# Nanobody mutants against an AAA domain-containing protein from Aeromonas veronii

The target is the AAA domain-containing protein of Aeromonas veronii, shown here as a stretch that may be one domain of it.

Target sequence: LDLWGQIHSSAEFVWGPSCWHDIRGPVEGKHFVPKQALHVLKMLEDYLQHHETLPDVYIITPFKQIKKELQSYLKKALSSHEKLGTPLQEWLTHRIGTVHTFQGQEEKNVILVLGLSIDKSGAANWASSKPNLLNVALTRAQKRVYIVGCKETWGSLPFFSDALKDLESKPVVQANRAISLPSMQGDTYLKVPSYS

Starting nanobody, with residues in both chains numbered sequentially: QVQLVESGGGLVQPGGSLRLSCAASGFHLRLFDASWVRQAPGEGFEWVSSIDDDGNTYDGDSAKGRFTTSRDDAKNTLYLQMSNLQPEDTGVYYCATFSLFSPDPEYASWGQGTQVTVSS

The predicted pose of the binder on its target:
Amino acid sequence: LDLWGQIHSSAEFVWGPSCWHDIRGPVEGKHFVPKQALHVLKMLEDYLQHHETLPDVYIITPFKQIKKELQSYLKKALSSHEKLGTPLQEWLTHRIGTVHTFQGQEEKNVILVLGLSIDKSGAANWASSKPNLLNVALTRAQKRVYIVGCKETWGSLPFFSDALKDLESKPVVQANRAISLPSMQGDTYLKVPSYS
Amino acid sequence: QVQLVESGGGLVQPGGSLRLSCAASGFHLRLFDASWVRQAPGEGFEWVSSIDDDGNTYDGDSAKGRFTTSRDDAKNTLYLQMSNLQPEDTGVYYCATFSLFSPDPEYASWGQGTQVTVSS
């Protein structure tokens, strides 16, 4: 089964095509990397720049601690969003889960939050040895998958090494693109849209 | 709804100073790259300066040595401190945030601008 051929997305989405975002940092507790939660928040707020509701996405993680911490982190961060059109608590409850939470369900977009730091490879080996962790996450995605996690910790493990190779071959749009564009001269990329 | 609202513009004499503000609502400004862009009457847009999510600042040629961009995370506000203003600095000043993941202009957010006029 060629899962990668079935879920590769077009580049016509705010988060770009399917990609592995190499986000690493200190671990809190057993599995949770706060920098990865920050990255998910950046993705959600980037989407909300142009939408009044939270996206149709599943956020999947191999570890229950990450599920709980991510739900708490996002609740705190997004509660200050003045006019969010989505019931936040219900969304967090139904859209964030472990690998088995979404069995038999699918969405256009999936975010896989891996957790762990470089020095926790034992937990990564255990999680990747579960039947088809990556396959289960990928079969939930209709169009795009986004892996958030440390490439060094996970990228050499079975199945993840294939994901690393395939996703690295696709163009990835970087966060500093707007800052570097003024050197292209002219104003073809700087357009003032009608506000409101 | 996401909003960016510029303020602090006005009429100033050559050599004067102004501090522009851009108040953001509906999102956390510090998570994004943000820029000041200006447009003189009858001209195209000119990039003035930027600040990234790590706090590094980048200045266009016209801003070097005279303008300072900063951000106050607690107030969710971007600032442009302008000094030694000259008539060629006259224009509408906009703040803008850009998508972290797409360079497509349709994913940028812009304010409505604040007028700066430098004349004697």

Every structure and every binding effect described here was calculated by a model; none was measured in the laboratory.

1. The first mutant, I51W/S102E, was predicted to bind worse than the starting design, which remained the current lead. In the lead, I51 in CDR2 had no steady contact with the target, and S102 in CDR3 only came near the target's V14 and V173. The mutant had no reliable predicted placement, so its new contacts cannot be read. One possible reason is that E102 put a charge beside two nonpolar valines, but the mutations were not separated.

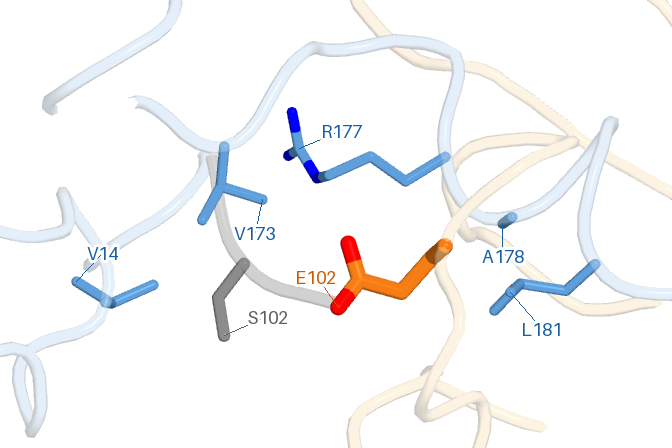
S102E in CDR3, laid onto the earlier design's pose, with the old side chain in gray, the new one in orange and the target's V14, V173, R177, A178 and L181 in blue. In every panel, a dashed line is a polar contact in that particular model; the text follows the consensus of the predictions, so the two can differ.

2. F32K/P103W was the next mutant, and its predicted affinity was lower than the lead's, so it was not carried forward. F32 in CDR1 had rested against the target's E45, D46 and Q49, while P103 in CDR3 had touched V173. Neither replacement could be placed with confidence. Lysine lacks the aromatic ring that F32 offered, which may have cost contact, though the larger tryptophan at 103 could equally have contributed.

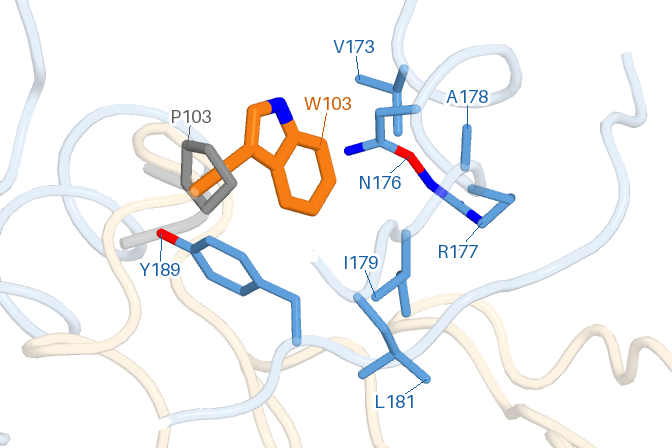
P103W in CDR3, with the target's V173, N176, R177, A178, I179, L181 and Y189.

3. In the mutant D53N/P103E, the modelled interaction became weaker, and the starting design stayed in the lead. D53 in CDR2 had formed a salt bridge with the target's K42, and P103 had again supplied contact with V173. The mutant's pose was too uncertain to show what replaced them. Asparagine is neutral and cannot form that salt bridge, a likely part of the loss, but P103E was changed at the same time.

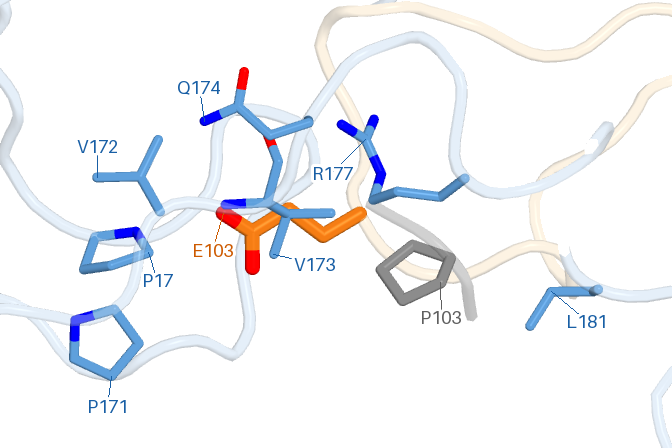
P103E in CDR3, laid onto the earlier design's pose, with the target's P17, P171, V172, V173, Q174, R177 and L181.

4. Y107F, a single mutation in CDR3, left predicted affinity about the same, and the current lead was kept. Y107 had lain against the target's V14 and H50, and its backbone had hydrogen-bonded to H50. F107 made no steady contact at all. Since losing these contacts changed so little, they probably contributed little to the predicted binding of the lead.

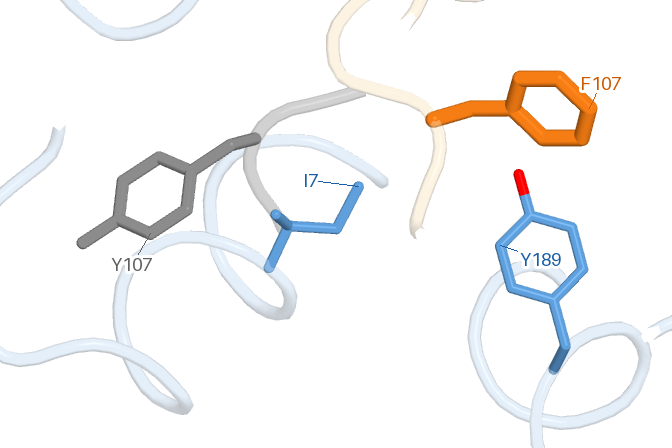
Y107F in CDR3, with the old binder laid onto the new pose and the target's I7 and Y189 shown.

5. F32Y, also a single mutation, was predicted to impair binding, and the lead did not change. F32 had used its ring against the target's E45, D46 and Q49. Tyrosine keeps the ring and adds a hydroxyl, yet no trustworthy pose emerged for the mutant. The added polar group may not have been accommodated there, although the contacts alone do not prove it.

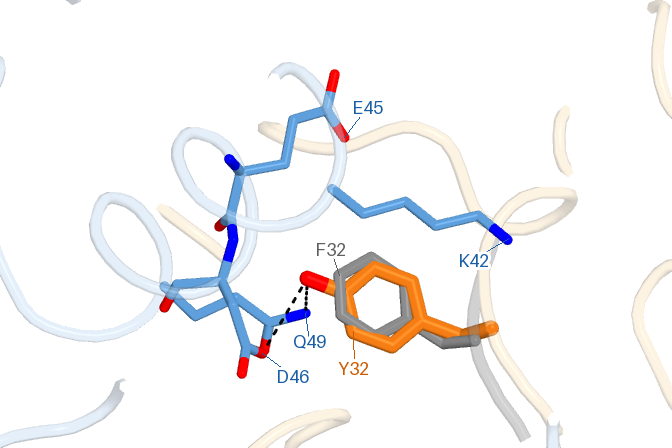
F32Y in CDR1, with the target's K42, E45, D46 and Q49.

6. The mutant E106D/Y107M was predicted to bind worse, so the starting design again stood. In CDR3 of the lead, E106 came only loosely near the target's H50, and Y107 held the V14 and H50 contacts already described. The placement of the new side chains was not dependable. Because Y107F had lost the same tyrosine contacts at no predicted cost, their absence is not a sufficient explanation, and the result remains unexplained.

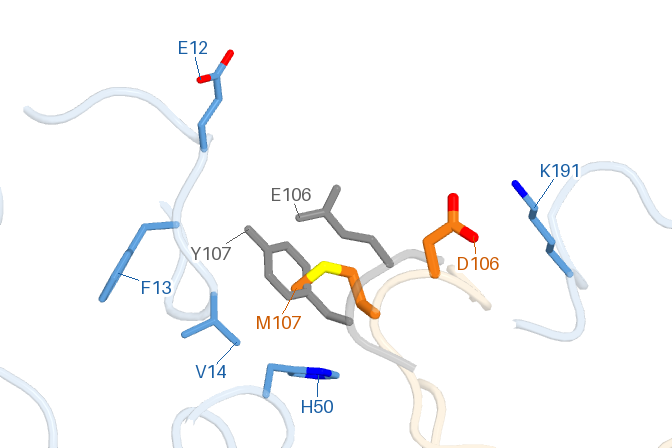
Y107M and E106D in CDR3, laid onto the earlier design's pose, with the target's E12, F13, V14, H50 and K191.

7. With D33M/L100K, predicted affinity fell, and the mutant was set aside. D33 in CDR1 had been only marginally close to the target's N176. L100 in CDR3 had done more, lying against K42 and A175 while its backbone hydrogen-bonded to D46. The model gave no firm position for either new residue. Lysine at 100 would bring a positive charge towards the positive K42, a plausible source of trouble, but D33M cannot be excluded.

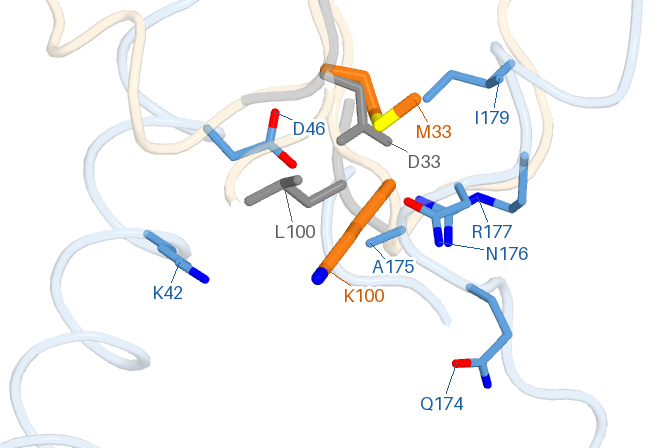
L100K in CDR3 and D33M in CDR1, laid onto the earlier design's pose, with the target's K42, D46, Q174, A175, N176, R177 and I179.

8. The mutant F101Q/P103T showed a weaker modelled interaction, leaving the lead as it was. F101 in CDR3 had nestled among the target's W15, H21, H39, M43 and D46, and P103 had touched V173. No settled pose was found for the replacements. Glutamine is polar and has no ring, so it is poorly matched to aromatic W15 and nonpolar M43; how much P103T added is unknown.

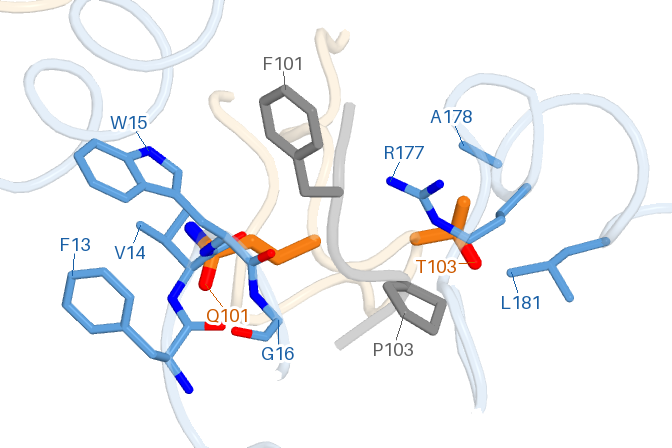
F101Q and P103T in CDR3, laid onto the earlier design's pose, with the target's F13, V14, W15, G16, R177, A178 and L181.

9. F27E/F98M was predicted to bind worse, and the starting design was retained. F27 in CDR1 had rested on the target's Q49, and F98 in CDR3 on A178. The contacts of E27 and M98 could not be modelled with confidence. Both mutations removed an aromatic ring, and one also introduced a negative charge; either change could have cost contact, and the trial does not tell them apart.

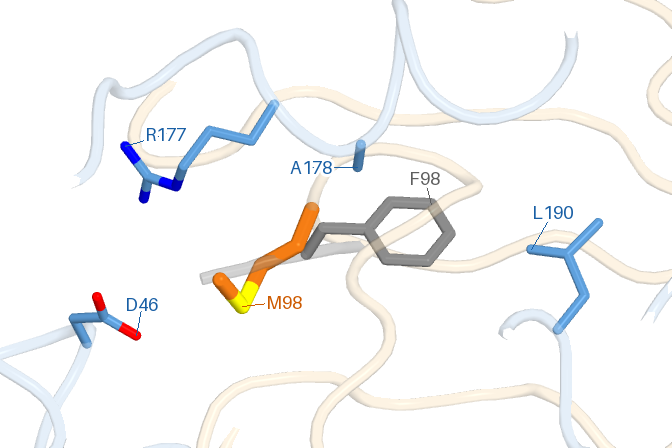
F98M in CDR3, laid onto the earlier design's pose, with the target's D46, R177, A178 and L190.

10. The mutant G26Y/D33V was predicted to bind better than the starting design and became the current lead. Both positions lie in CDR1. Y26 kept the backbone hydrogen bond to the target's H81, and it also touched E82 and K83 and hydrogen-bonded to K83. V33 replaced a charged residue near N176 and came loosely near V192 and P193. Swapping an acid for a nonpolar side chain may suit those neighbors, but the pose shifted and the credit is shared.

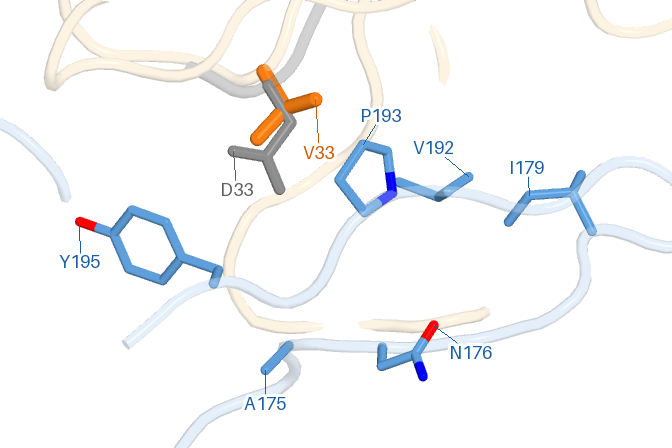
D33V in CDR1, with the target's A175, N176, I179, V192, P193 and Y195.

11. T97S/D104R, built on that lead, was predicted to improve binding further and took its place. In CDR3, S97 preserved the hydrogen bond that T97 had made to the target's Q49. D104 had sat close to E12, which carries the same charge, whereas R104 made no steady contact. Relief of that repulsion is a reasonable explanation. The pose also shifted: V2 gained L48, F27 gained E45 and W47 gained P182, while L31 lost E45, F32 lost Q49 and Y107 lost V14.

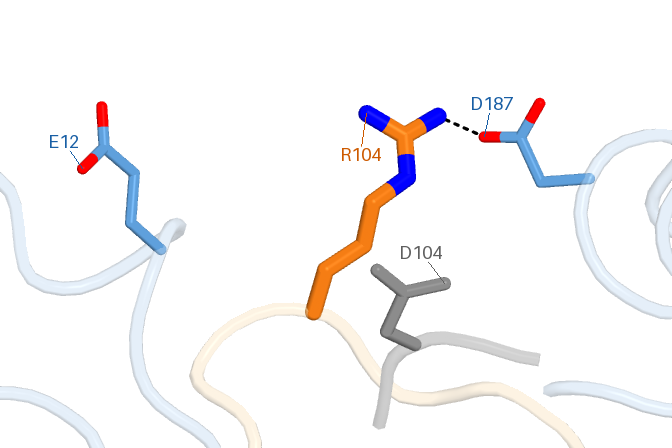
D104R in CDR3, with the target's E12 and D187.

12. The next mutant, Y26G/H28R, was predicted to bind far worse, and the lead was unchanged. Y26 had touched the target's H81 and K83; G26 kept only its backbone hydrogen bond to H81. H28 had rested on E45 and A77, with hydrogen bonds to E45 from both side chain and backbone. R28 kept the backbone bond, formed a salt bridge with E45 and hydrogen-bonded to the backbone of A77. Those contacts look favorable, so they do not explain the loss; in the shifted pose, V2 lost L48 and F27 lost E45.

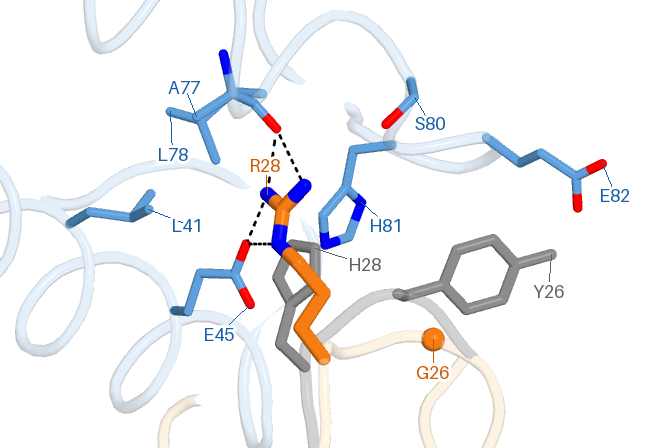
H28R and Y26G in CDR1, with the target's L41, E45, A77, L78, S80, H81 and E82.

13. P105G, a single CDR3 mutation, gave higher predicted affinity and became the new lead. Neither P105 nor G105 had a steady contact with the target, so any benefit must be indirect. Glycine leaves the backbone freer than proline does, which may have let the loop settle differently. In the shifted pose, the framework residue V37 gained contact with the target's L190, while Y26 lost K83.

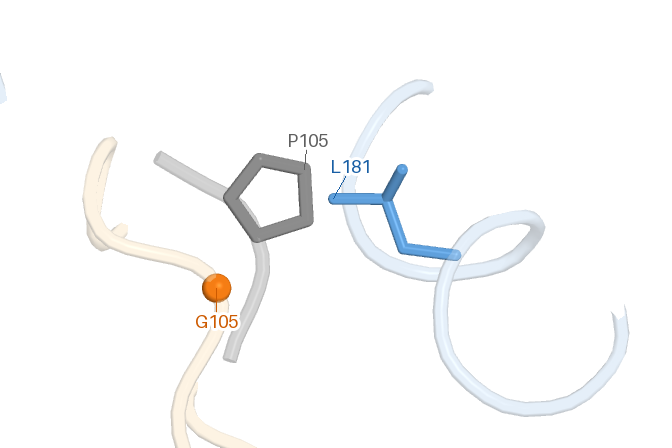
P105G in CDR3, with the target's L181.

14. Y26G, tested alone on this lead, left predicted affinity essentially unchanged, and the lead was kept. Y26 had rested against the target's S80 and L84, with a backbone hydrogen bond to H81. G26 came only marginally near L48 and H81, and the pose shifted. The tyrosine's contacts therefore seem to have mattered little in this background, though that does not settle its share in the earlier gain.

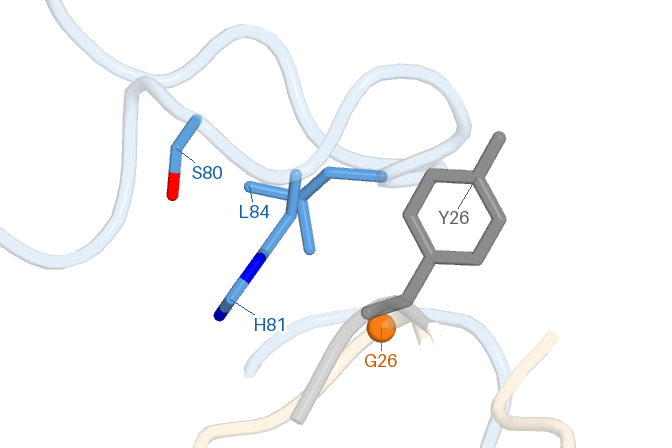
Y26G in CDR1, with the target's S80, H81 and L84.

15. For F101D/S109G, the modelled interaction was far weaker, and the mutant was rejected. F101 had been surrounded by the target's W15, H21, H39, K42, M43 and D46, and its backbone had hydrogen-bonded to D46. S109, also in CDR3, had hydrogen-bonded to Q49. The new pose was not credible enough to interpret. Aspartate would place a negative charge near the negative D46, a likely problem, but glycine also removed the serine's side chain.

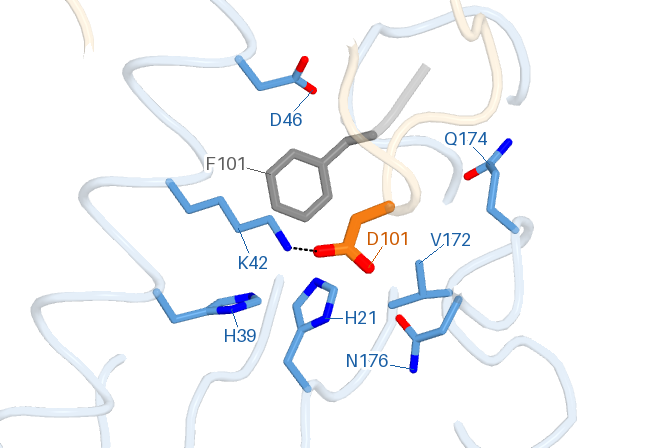
F101D in CDR3, with the target's H21, H39, K42, D46, V172, Q174 and N176.

16. H28E/P103L was predicted to bind much worse than the lead, which stayed in place. H28 had made its hydrogen bonds to the target's E45 and rested on A77, while P103 now touched A11, G16 and V173. Neither mutation yielded a dependable placement. Glutamate at 28 would face the like-charged E45, which may account for some of the damage; the contribution of P103L remains open.

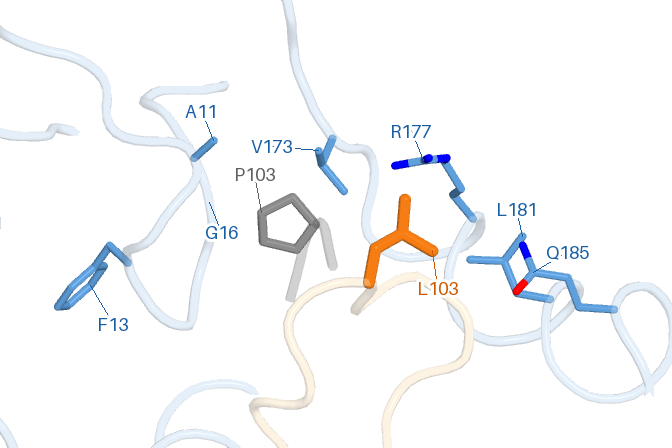
P103L in CDR3, laid onto the earlier design's pose, with the target's A11, F13, G16, V173, R177, L181 and Q185.

17. The mutant V33G/F101N had far lower predicted affinity, and the lead held. V33 had rested on the target's P182, a contact that glycine did not replace. N101 came only loosely near H39 and K42, losing the broad contact surface of F101 and its backbone hydrogen bond to D46. The small polar side chain is a poor substitute for an aromatic ring, probably a major part of the loss. F32 gained Q49 in the shifted pose, but V2 lost L48, F27 lost E45 and V37 lost L190.

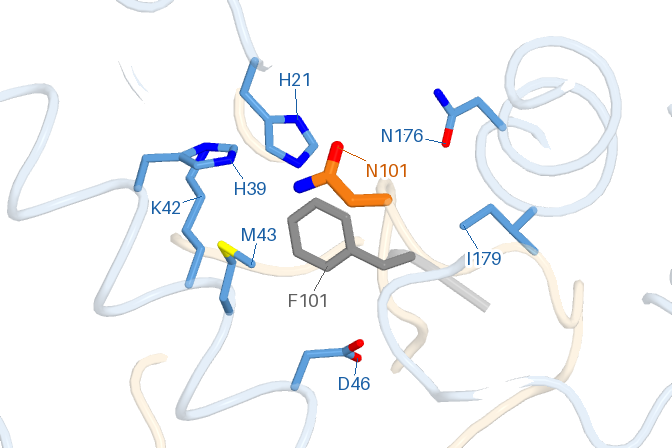
F101N in CDR3, with the target's H21, H39, K42, M43, D46, N176 and I179.

18. L100F, a single mutation, was predicted to impair binding severely, and the lead was not replaced. L100 had touched the target's K42, and its backbone had hydrogen-bonded to D46. F100 instead lay against Y195, with neither earlier contact retained. The bulkier ring probably did not fit the leucine's place. Y26 gained K83, L31 gained E45 and Y107 hydrogen-bonded to the backbone of F13, but V2 lost L48 and Q49, and V37 lost L190.

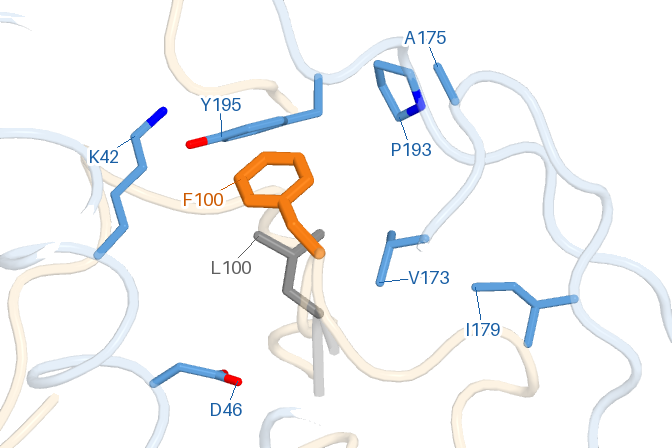
L100F in CDR3, with the target's K42, D46, V173, A175, I179, P193 and Y195.

The overall best design was the P105G mutant, which carried G26Y, D33V, T97S, D104R and P105G together. It was predicted to bind far better than the starting nanobody, with a confidently modelled interface.

Final nanobody: QVQLVESGGGLVQPGGSLRLSCAASYFHLRLFVASWVRQAPGEGFEWVSSIDDDGNTYDGDSAKGRFTTSRDDAKNTLYLQMSNLQPEDTGVYYCASFSLFSPRGEYASWGQGTQVTVSS

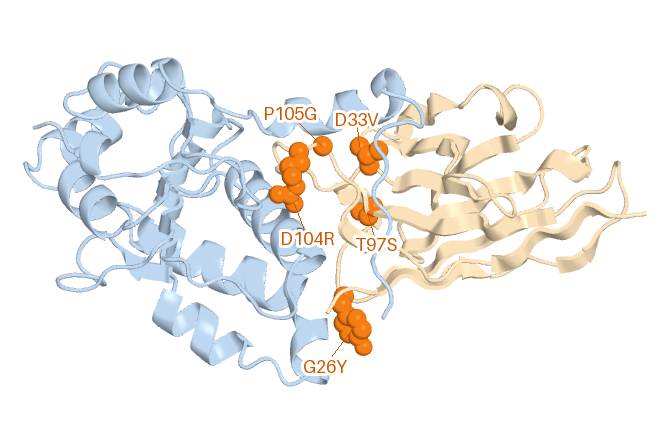
The whole final complex, with the target in pale blue, the binder in pale orange and the side chains that differ from the start as orange spheres.

The predictions favor a binder that lays CDR1 and CDR3 across the target's helical surface around K42, E45, D46 and Q49. Position 101 appears to need a large aromatic side chain: phenylalanine reached W15, H21, H39, K42, M43 and D46, and glutamine, aspartate and asparagine all accompanied losses, though always alongside a second mutation. Position 100 favors leucine. Phenylalanine alone was strongly unfavorable there, and lysine also fared badly in a paired mutant.

In CDR1, F32 is best left as phenylalanine, since even the single change to tyrosine was unfavorable. H28 is also worth keeping for its contacts with E45 and A77. Both charged replacements came with large losses, but each was paired, and the salt bridge formed by arginine shows that one attractive contact does not guarantee better predicted binding. Position 26 is more permissive: tyrosine and glycine were nearly equivalent in the final background. Valine at 33 was part of an improvement and its loss part of a decline, so a nonpolar residue is a reasonable but unproven choice.

Small polar residues at 97 and 109 suit Q49, and an acid at 53 suits K42, although only paired mutations tested these positions. Proline at 103 is the cautious choice, because tryptophan, glutamate, threonine and leucine all appeared in weaker mutants, never alone. Near E12, an acid at 104 is best avoided; arginine there accompanied a gain. At 105, glycine was favored over proline by a direct test, even without touching the target. Y107 tolerated phenylalanine in the starting design, so visible contacts do not all carry equal weight.

The broader lesson is to protect the aromatic and leucine contacts at the center, avoid placing like charges together, and treat loop shape as something that can matter as much as a new contact. Where mutations were made together, testing them singly would be the natural next step.